# A nanobody against the ribosomal silencing factor RsfS

The starting design was a nanobody (VHH) of 114 residues, set against the ribosomal silencing factor RsfS from a Planctomycetota bacterium. Its three CDR loops and part of its framework lay across a surface of strand, loop and helix. Every structure and binding effect described here was predicted by computation, and none was measured.

Target sequence: MTHGKSGAQAASTPQESTPSYSPARLAHAVGDLILDKKGENLVVIDVEKVTSLADLIVVATGTSRRHVLAMATEIHAMAKQKGLPLLGEEGLDQGWWILIDLGDVVVHIMQAEAREYYDLEAIWGDGEVVRRMGPDDVVA

Starting nanobody: QVQLQESGGGLVQAGGSLRLSCAASGSIGSNAFAGWYRQAPGKQREFVAISLEKYGLYAGSVKGRFTISRDNAKNTVYLQMNSLEPEDTAVYYCNVFQNDKLYWGQGTQVTVSA

Modelled complex:
Amino acid sequence: MTHGKSGAQAASTPQESTPSYSPARLAHAVGDLILDKKGENLVVIDVEKVTSLADLIVVATGTSRRHVLAMATEIHAMAKQKGLPLLGEEGLDQGWWILIDLGDVVVHIMQAEAREYYDLEAIWGDGEVVRRMGPDDVVA
Amino acid sequence: QVQLQESGGGLVQAGGSLRLSCAASGSIGSNAFAGWYRQAPGKQREFVAISLEKYGLYAGSVKGRFTISRDNAKNTVYLQMNSLEPEDTAVYYCNVFQNDKLYWGQGTQVTVSA
């Protein structure tokens, strides 16, 4: 292969196209949005080696039904704006535990009671926690 | 108000199967979340499985061996447990969340002998 070959065509074959984001960048963007909306107890877990259904799981706590729904609405808007897959949403009518399936990233936004009863960190305990922001991060 | 009653527990040899049922006294809506927990003697209650509206989640220790399902027409939630191990020995509890309330059953004992 000669160095200095012109013609970006050879380097841009259709199957080598990259998305505008990676799964990790998407998960962190979701996390940033959650924190901007005052979501609590954010945890991001890399589950690529644990399941084939997603690469990363994002878990956060909301303080009320309205708060949980507001975060879900913002994530939905971000996915639409960025042309990301929205494969499913569950729990919107109750606002207790919302699941948003973005394909490579699955988001769980839960009221505190749901988070206590359904400990998703224990469920995904074989995954790697790659980001954590909790209430104990506040300096006393 | 929903009342939940588990059944189907019992004694089984390792490698065996059981199907637990959780019968509800009232309707379980299609948007309800239903799940199974277990508690072994001297241990904290641990998550087993949950059925959201369409998505199912499983604890790592039971994935591939246990299947949660439900039949809303019969107001019943099921846990099919295959390839049982002694470590699965526990009291199994079902729960249902709907209409802003979380309902718990009374539990059914599962004992897996070596």
């Amino acid at each position: 292969m000669t160095h200095g070959k012109s013609g970006a065509q050879a380097a841009s074959t259709p199957q080598e196209s990259t998305p505008s984001y990676s799964p990790a960048r998407l998960a962190h963007a979701v996390g940033d949005l959650i924190l901007d909306k005052k979501g609590e107890n954010l945890v991001v877990i890399d589950v690529e080696k644990v399941t084939s259904l997603a690469d990363l799981i994002v878990v956060a706590t909301g303080t009320s039904r309205r708060h949980v729904l507001a975060m879900a609405t913002e994530i939905h808007a971000m996915a639409k704006q960025k042309g990301l897959p929205l494969l499913g949403e569950e729990g919107l009518d109750q606002g207790w535990w919302i699941l948003i399936d973005l394909g490579d990233v699955v988001v769980h936004i839960m009221q505190a009671e749901a988070r206590e009863y359904y400990d998703l960190e224990a469920i995904w305990g074989d995954g790697e926690v790659v980001r954590r922001m909790g209430p104990d991060d506040v300096v006393a | 108000q929903v009342q939940l009653q588990e059944s189907g527990g019992g004694l089984v040899q390792a490698g065996g199967s059981l199907r637990l049922s959780c019968a509800a006294s009232g309707s379980i809506g299609s948007n309800a979340f239903a799940g199974w927990y277990r508690q072994a003697p001297g241990k904290q209650r641990e998550f087993v499985a949950i059925s959201l509206e369409k998505y199912g989640l499983y604890a790592g220790s039971v994935k591939g061996r246990f299947t949660i399902s439900r039949d809303n027409a019969k107001n019943t939630v099921y846990l099919q447990m295959n390839s049982l191990e002694p470590e699965d020995t526990a009291v199994y509890y079902c729960n249902v969340f709907q209409n802003d309330k979380l309902y718990w059953g009374q539990g059914t004992q599962v004992t897996v002998s070596a």

Numbering runs sequentially along each chain, with no antibody scheme, and residues belong to the binder unless marked as the target's. CDR2 hydrogen-bonded through its backbone to target E90 and covered target W97 and L99. CDR1 and CDR3 flanked the loop bearing target Q94 and W96, while framework aromatics met target Y117, Y118 and I123. Each mutant was made from the incumbent, the best design up to that point, and compared with it.

## The aromatic patch at target W96, W97 and Y118

The first mutant was N95L/Q98L. N95 had hydrogen-bonded to target Y118, while Q98 only grazed target Q94. Computed against the incumbent, the pair was negative for binding, and it was dropped. No reliable pose emerged. Leucine cannot replace an amide's hydrogen bond, which may explain the loss, although Q98L could have contributed.

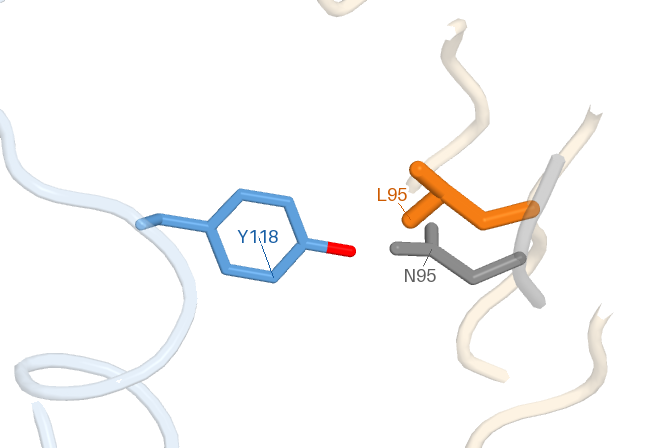
N95L beside target Y118, with the old side chain in gray, the new one in orange and target residues in blue. The close-ups each come from a single predicted structure, whose polar contacts are dashed; a bond that most other predictions lack is treated as absent in the text.

F33Y/D100G changed a ring that lay against target G91, W96 and W97, and an aspartate that formed a salt bridge with target R65. Given these substitutions, the model expected essentially unaltered binding, so the incumbent stayed. Y33 packed against target Q94 and W97 and hydrogen-bonded to the latter's backbone, while glycine gave up the salt bridge. A gain may have offset a loss, or neither may have mattered much.

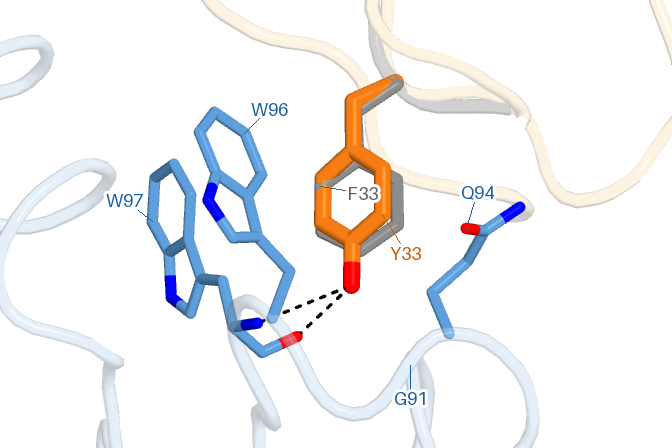
F33Y among target G91, Q94, W96 and W97.

In I50Y/F97L, the original isoleucine had rested on target W97 and Y118, and the phenylalanine on target Q94 and W96. The pair rendered the binder much less potent in the prediction and was discarded. Its placement was uncertain, so new contacts could not be read. Tyrosine may have crowded a space suited to isoleucine, or leucine may have covered target W96 less well than a flat ring.

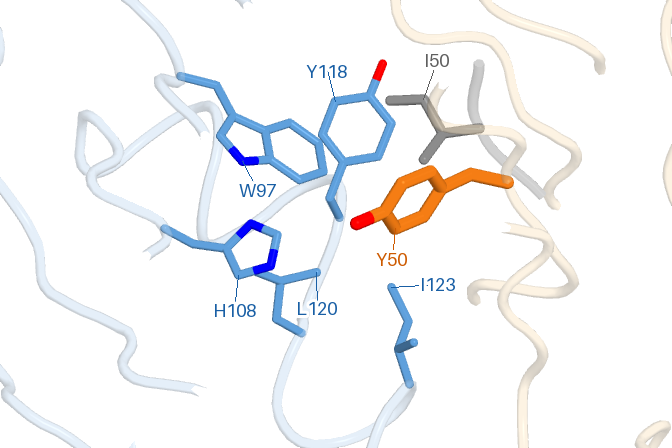
I50Y with target W97, H108, Y118, L120 and I123.

L57S/L102V shortened two leucines, L57 on target W97 and L102 on target W96 and Y117. The computed result was strongly negative for binding, and the starting design remained the incumbent. The model found no convincing arrangement. Both substitutions withdrew hydrophobic surface from target aromatics, a plausible cost that could not be apportioned between them.

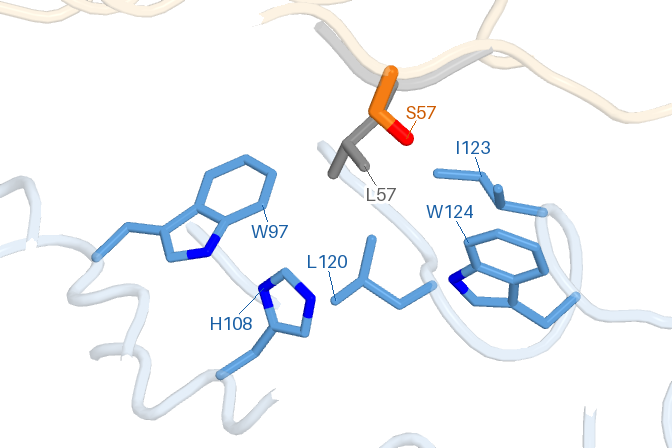
L57S, laid onto the earlier pose, near target W97, H108, I123 and W124.

## CDR2 and the strand at target E90

Y55T/F97Y replaced Y55, which had bonded through its backbone to target E90 and packed against target L99, and F97, which lay on target Q94 and W96. With this pair the model expected greatly improved binding, and the mutant became the incumbent. T55 preserved the old contacts and added a side-chain hydrogen bond to target E90, against which K54 now packed too. Y97 touched the same residues as phenylalanine had. Threonine's short reach and hydroxyl probably suited the nearby carboxylate, though its effect was not separated from that of F97Y.

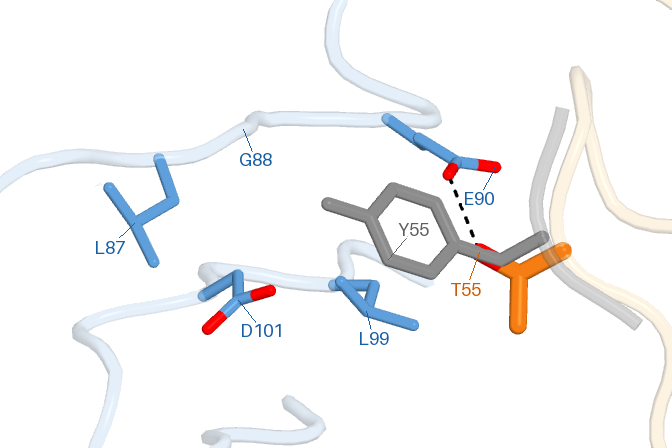
Y55T near target L87, G88, E90, L99 and D101.

K54R/T55Y/Y97F reversed both substitutions and also exchanged the lysine. K54 and T55 had been holding target E90, and Y97 had covered target Q94 and W96. The combination left the binder far less potent by prediction and was rejected. R54 kept its backbone bond but lost the packing. Y55 hydrogen-bonded to target D101 instead of target E90, and F97 retained only target W96. E53 also lost its bond to target G91 and sat near the like charge of target E90, suggesting that the loop had slipped out of its best fit.

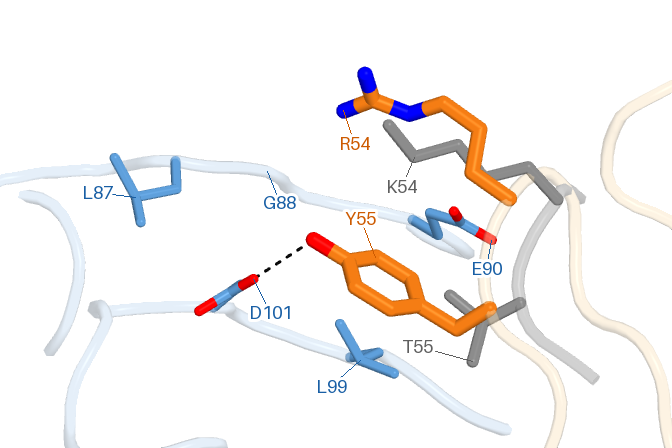
T55Y and K54R with target E90, L99 and D101.

L52I/T55I altered L52, which packed against target W97 and L99, and T55, the hydrogen-bonding partner of target E90. Against the incumbent, the computation was strongly negative for binding, and neither was kept. I52 touched target E90 and W97 but no longer target L99. I55 still packed but made no hydrogen bonds, and E53 lost its backbone bond to target E90. Isoleucine shares threonine's branching but lacks its hydroxyl, so hydrophobic contact apparently could not stand in for this polar network.

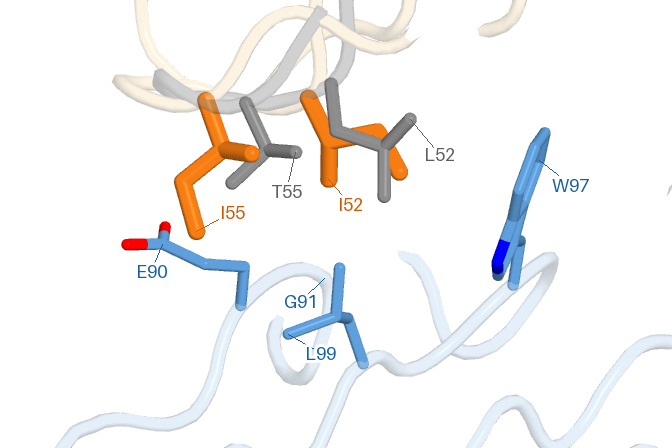
L52I and T55I beside target E90, G91, W97 and L99.

Next came N31S/L57R/Y58R. N31 had hydrogen-bonded to target D93 and Q94, L57 had leaned on target W97, and Y58 had just brushed target I123. The model expected sharply diminished binding, so the incumbent stood. No dependable pose was obtained. A charged arginine at 57 may have suited the largely hydrophobic surface poorly, but any of the substitutions could have been responsible.

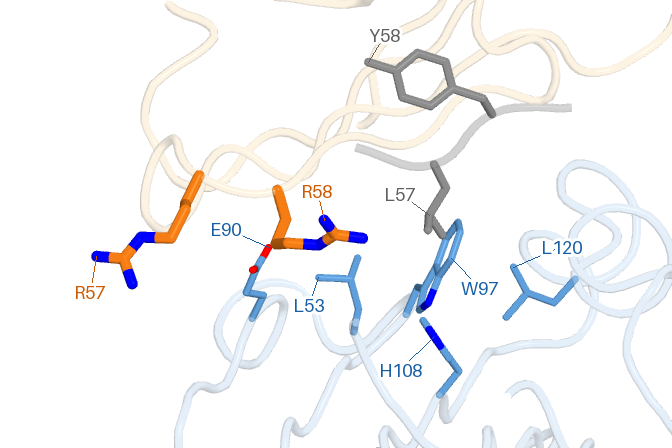
L57R and Y58R, laid onto the earlier pose, near target E90, W97, H108 and L120.

E53G/D100Q removed two acids. E53 had packed against target E90 and hydrogen-bonded to it and to target G91, while D100 paired with target R65. The pair made the binder much less potent as modelled and was set aside. G53 scarcely reached target E90, Q100 formed no salt bridge, and both K54 and T55 lost some of their hold on target E90. Glycine's flexibility may have loosened that whole stretch of CDR2.

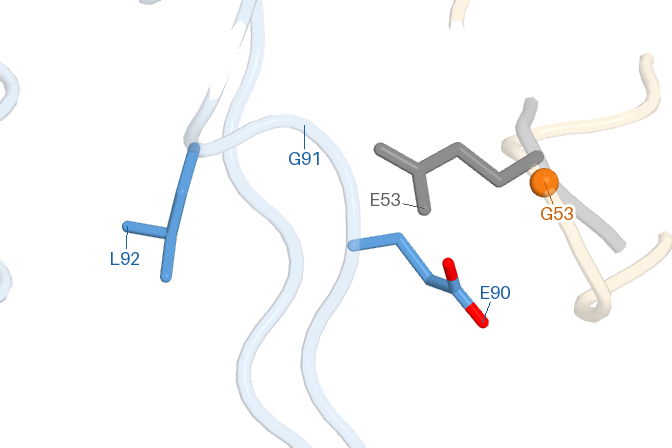
E53G beside target E90, G91 and L92.

## The target loop from G91 to W96 and its neighbors

N31T/F33Y changed the asparagine bonded to target D93 and Q94 and the ring lying on target G91, W96 and W97. Computed against the incumbent, it was positive for binding and was carried forward. T31 preserved the asparagine's contacts. Y33 kept the ring's packing, extended it to target Q94, and hydrogen-bonded to the backbones of target G91 and W97. That hydroxyl offered a likely explanation, although F33Y was never tested alone. The salt bridge from D100 disappeared here, suggesting that it was not essential.

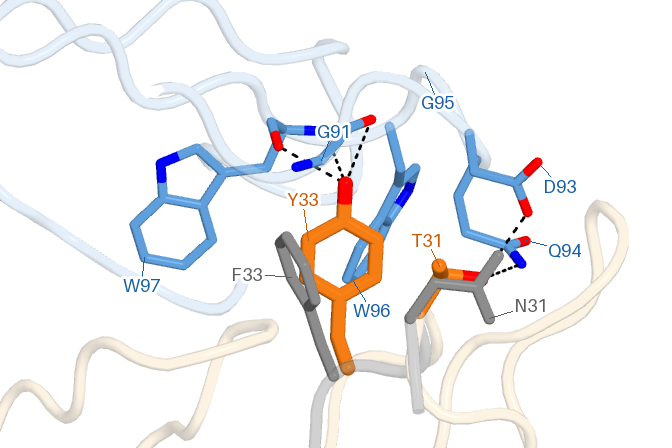
F33Y and N31T with target G91, D93, Q94, W96 and W97.

Y33V/L52W exchanged that tyrosine, with its bonds to target G91 and W97, and the leucine covering target E90, W97 and L99. Given the pair, the model expected greatly diminished binding, and it was not retained. V33 touched only target W96. W52 kept leucine's partners and bonded to the backbone of target W97, but framework Y37 lost its packing on target Y117 and Y118. The bulky indole may have shifted the binder, adding to any cost of the smaller residue at 33.

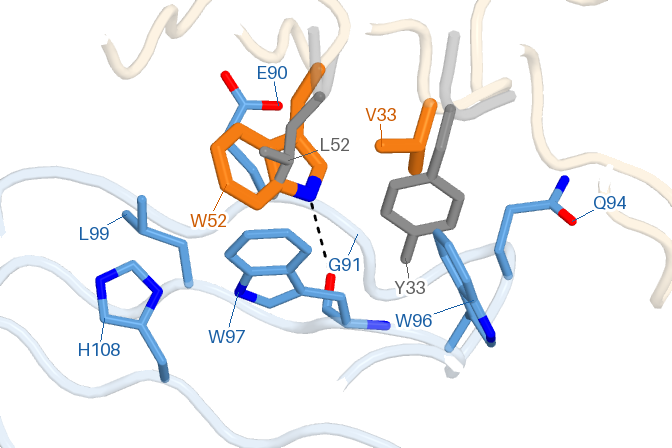
L52W and Y33V among target E90, G91, W96, W97 and L99.

A32S/Y33P/N99D again replaced Y33, along with A32, which skimmed target Q94, and N99, whose backbone bonded to it. The predicted binder was neither appreciably more nor less potent, and the incumbent stayed. S32 and D99 behaved like their predecessors, while P33 touched only target W96 and T31 lost its bond to target Q94. The contacts did not explain this tolerance. Proline's rigidity may have compensated, but a ring with a hydroxyl was evidently not obligatory, which cautioned against blaming valine alone for the previous result.

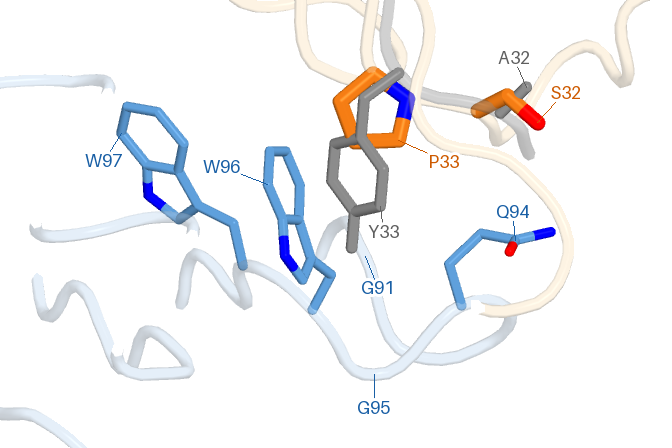
Y33P and A32S near target G91, Q94, W96 and W97.

In L52R/N95L, the leucine had packed against target E90, W97 and L99, and the asparagine had bonded to target Y118. The computed outcome was strongly negative for binding, and the mutant was discarded. Its pose was unresolved. N95L had already appeared in a less favorable mutant, and arginine at 52 may have brought a charge into a tightly packed site despite the nearby acid.

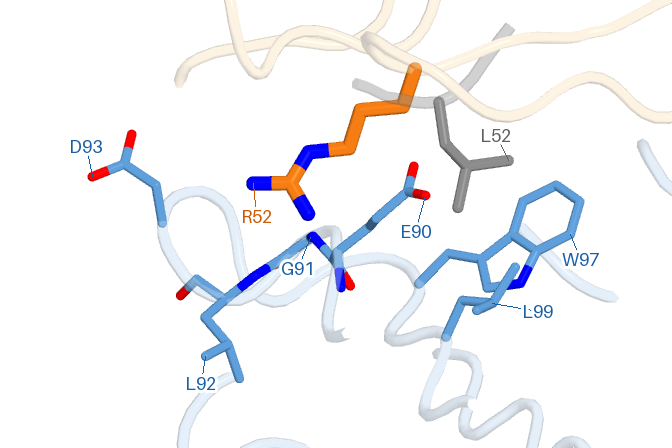
L52R, laid onto the earlier pose, with target E90, D93, W97 and L99.

## The surface on either side of target W97

G29L/A32S/L57Y changed G29, which had no consistent contact, A32, which skimmed target Q94, and L57, which rested on target W97. The model expected improved binding, and all three were carried forward. L29 and S32 made little or no contact. Y57, however, spread across target W97, L99, H108, I123 and W124 and hydrogen-bonded to target H108, while the salt bridge from D100 returned. Tyrosine probably filled a space that leucine had only begun to occupy, though the CDR1 substitutions may have helped indirectly.

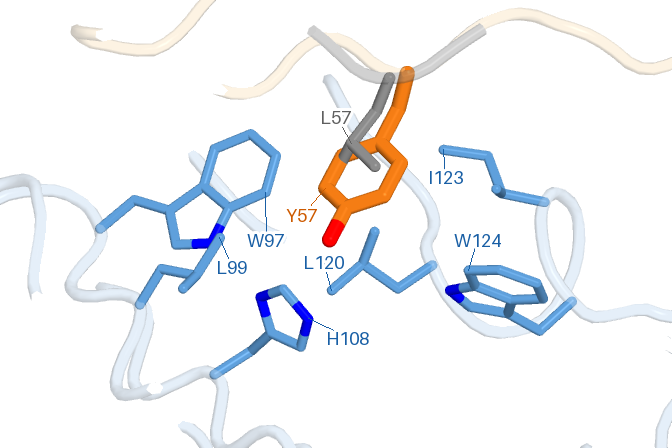
L57Y among target W97, L99, H108, I123 and W124.

E53L/N95D/Y97K altered E53 at target E90 and G91, N95 at target Y118, and Y97 on target W96. Together they rendered the binder far less potent in the model, and none was kept. There was no trustworthy pose to inspect. New charges beside target aromatics may have been costly, as may the loss of glutamate from CDR2.

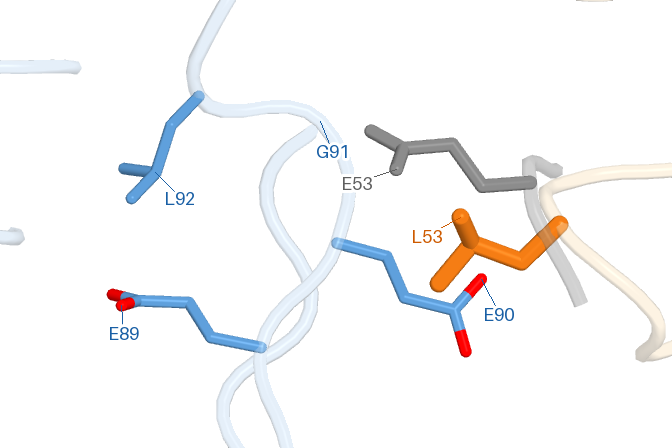
E53L, laid onto the earlier pose, beside target E89, E90, G91 and L92.

Y33W/Y58W enlarged Y33, bonded to target G91 and W97, and Y58, which lightly touched target I123. Computed against the incumbent, the pair was strongly negative for binding and was dropped. W33 packed against target E90, G91, W96 and W97 without tyrosine's hydrogen bonds, and L52 lost contact with target E90. W58 remained peripheral. Since the proline mutant had tolerated losing those bonds, crowding by tryptophan seemed the likelier cause.

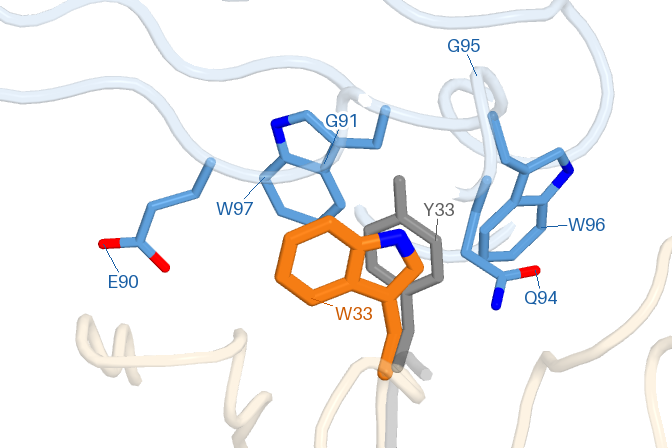
Y33W with target E90, G91, Q94, W96 and W97.

E53Y/Y97L replaced the glutamate engaging target E90 and G91 and the tyrosine on target W96. Given these substitutions, the model expected much weaker binding, and the incumbent was retained. The complex could not be placed with confidence. Every mutant that replaced E53, or put a nonaromatic residue at 97, had fared badly, suggesting that both positions mattered, although none changed either alone.

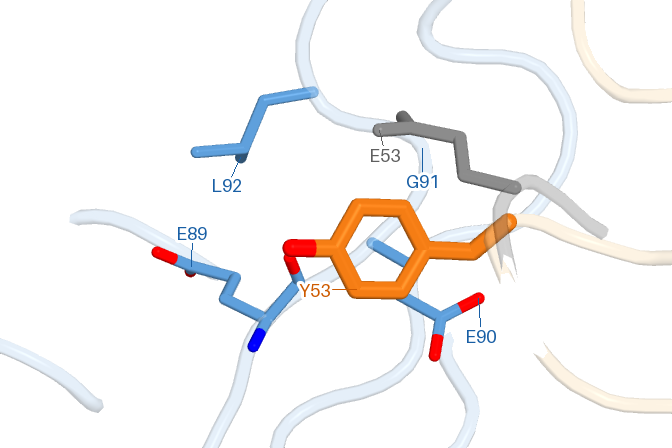
E53Y, laid onto the earlier pose, beside target E89, E90, G91 and L92.

## The whole interface

The best design carried G29L/N31T/A32S/F33Y/Y55T/L57Y/F97Y. Its predicted binding was far better than that of the start, and its interface was modelled with confidence.

Final nanobody: QVQLQESGGGLVQAGGSLRLSCAASGSILSTSYAGWYRQAPGKQREFVAISLEKTGYYAGSVKGRFTISRDNAKNTVYLQMNSLEPEDTAVYYCNVYQNDKLYWGQGTQVTVSA

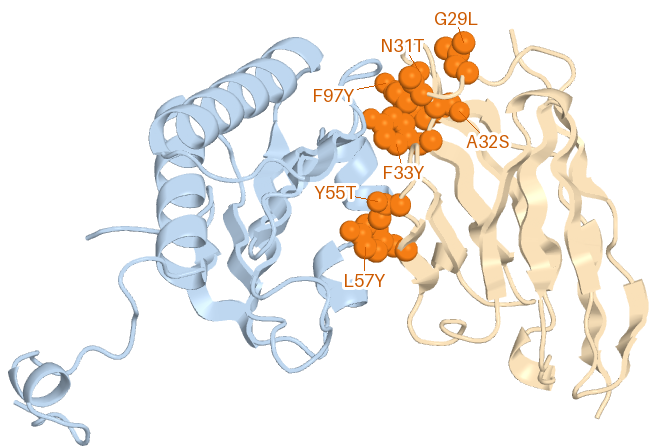
The final complex, with the target in pale blue, the binder in pale orange and side chains that differ from the start as orange spheres.

The predictions favored a binder that combined hydrogen bonds around target E90 with close packing around target W97, though substitutions always came in groups and single-position preferences remained inferences. Along target E90, they favored keeping E53 and K54 and placing a small hydroxyl-bearing threonine at 55. Over target W97, they favored medium aliphatic residues, I50 and L52, with tyrosine at 57 reaching target H108, I123 and W124.

At the target loop, the preferred combination was polar T31, tyrosine at 33 to reach the backbone, and an aromatic ring at 97 against target W96, with proline at 33 tolerated in one mutant. N95 supplied a hydrogen bond to target Y118, supported by packing from Y37, F47, L102 and W104 around target Y117, Y118 and I123. The salt bridge from D100 appeared dispensable. The predictions argued against greater bulk at 50 or 52, tryptophan at 33, new charges against the target's aromatic surface, shortening L57 and L102 together, and anything that loosened CDR2 from target E90.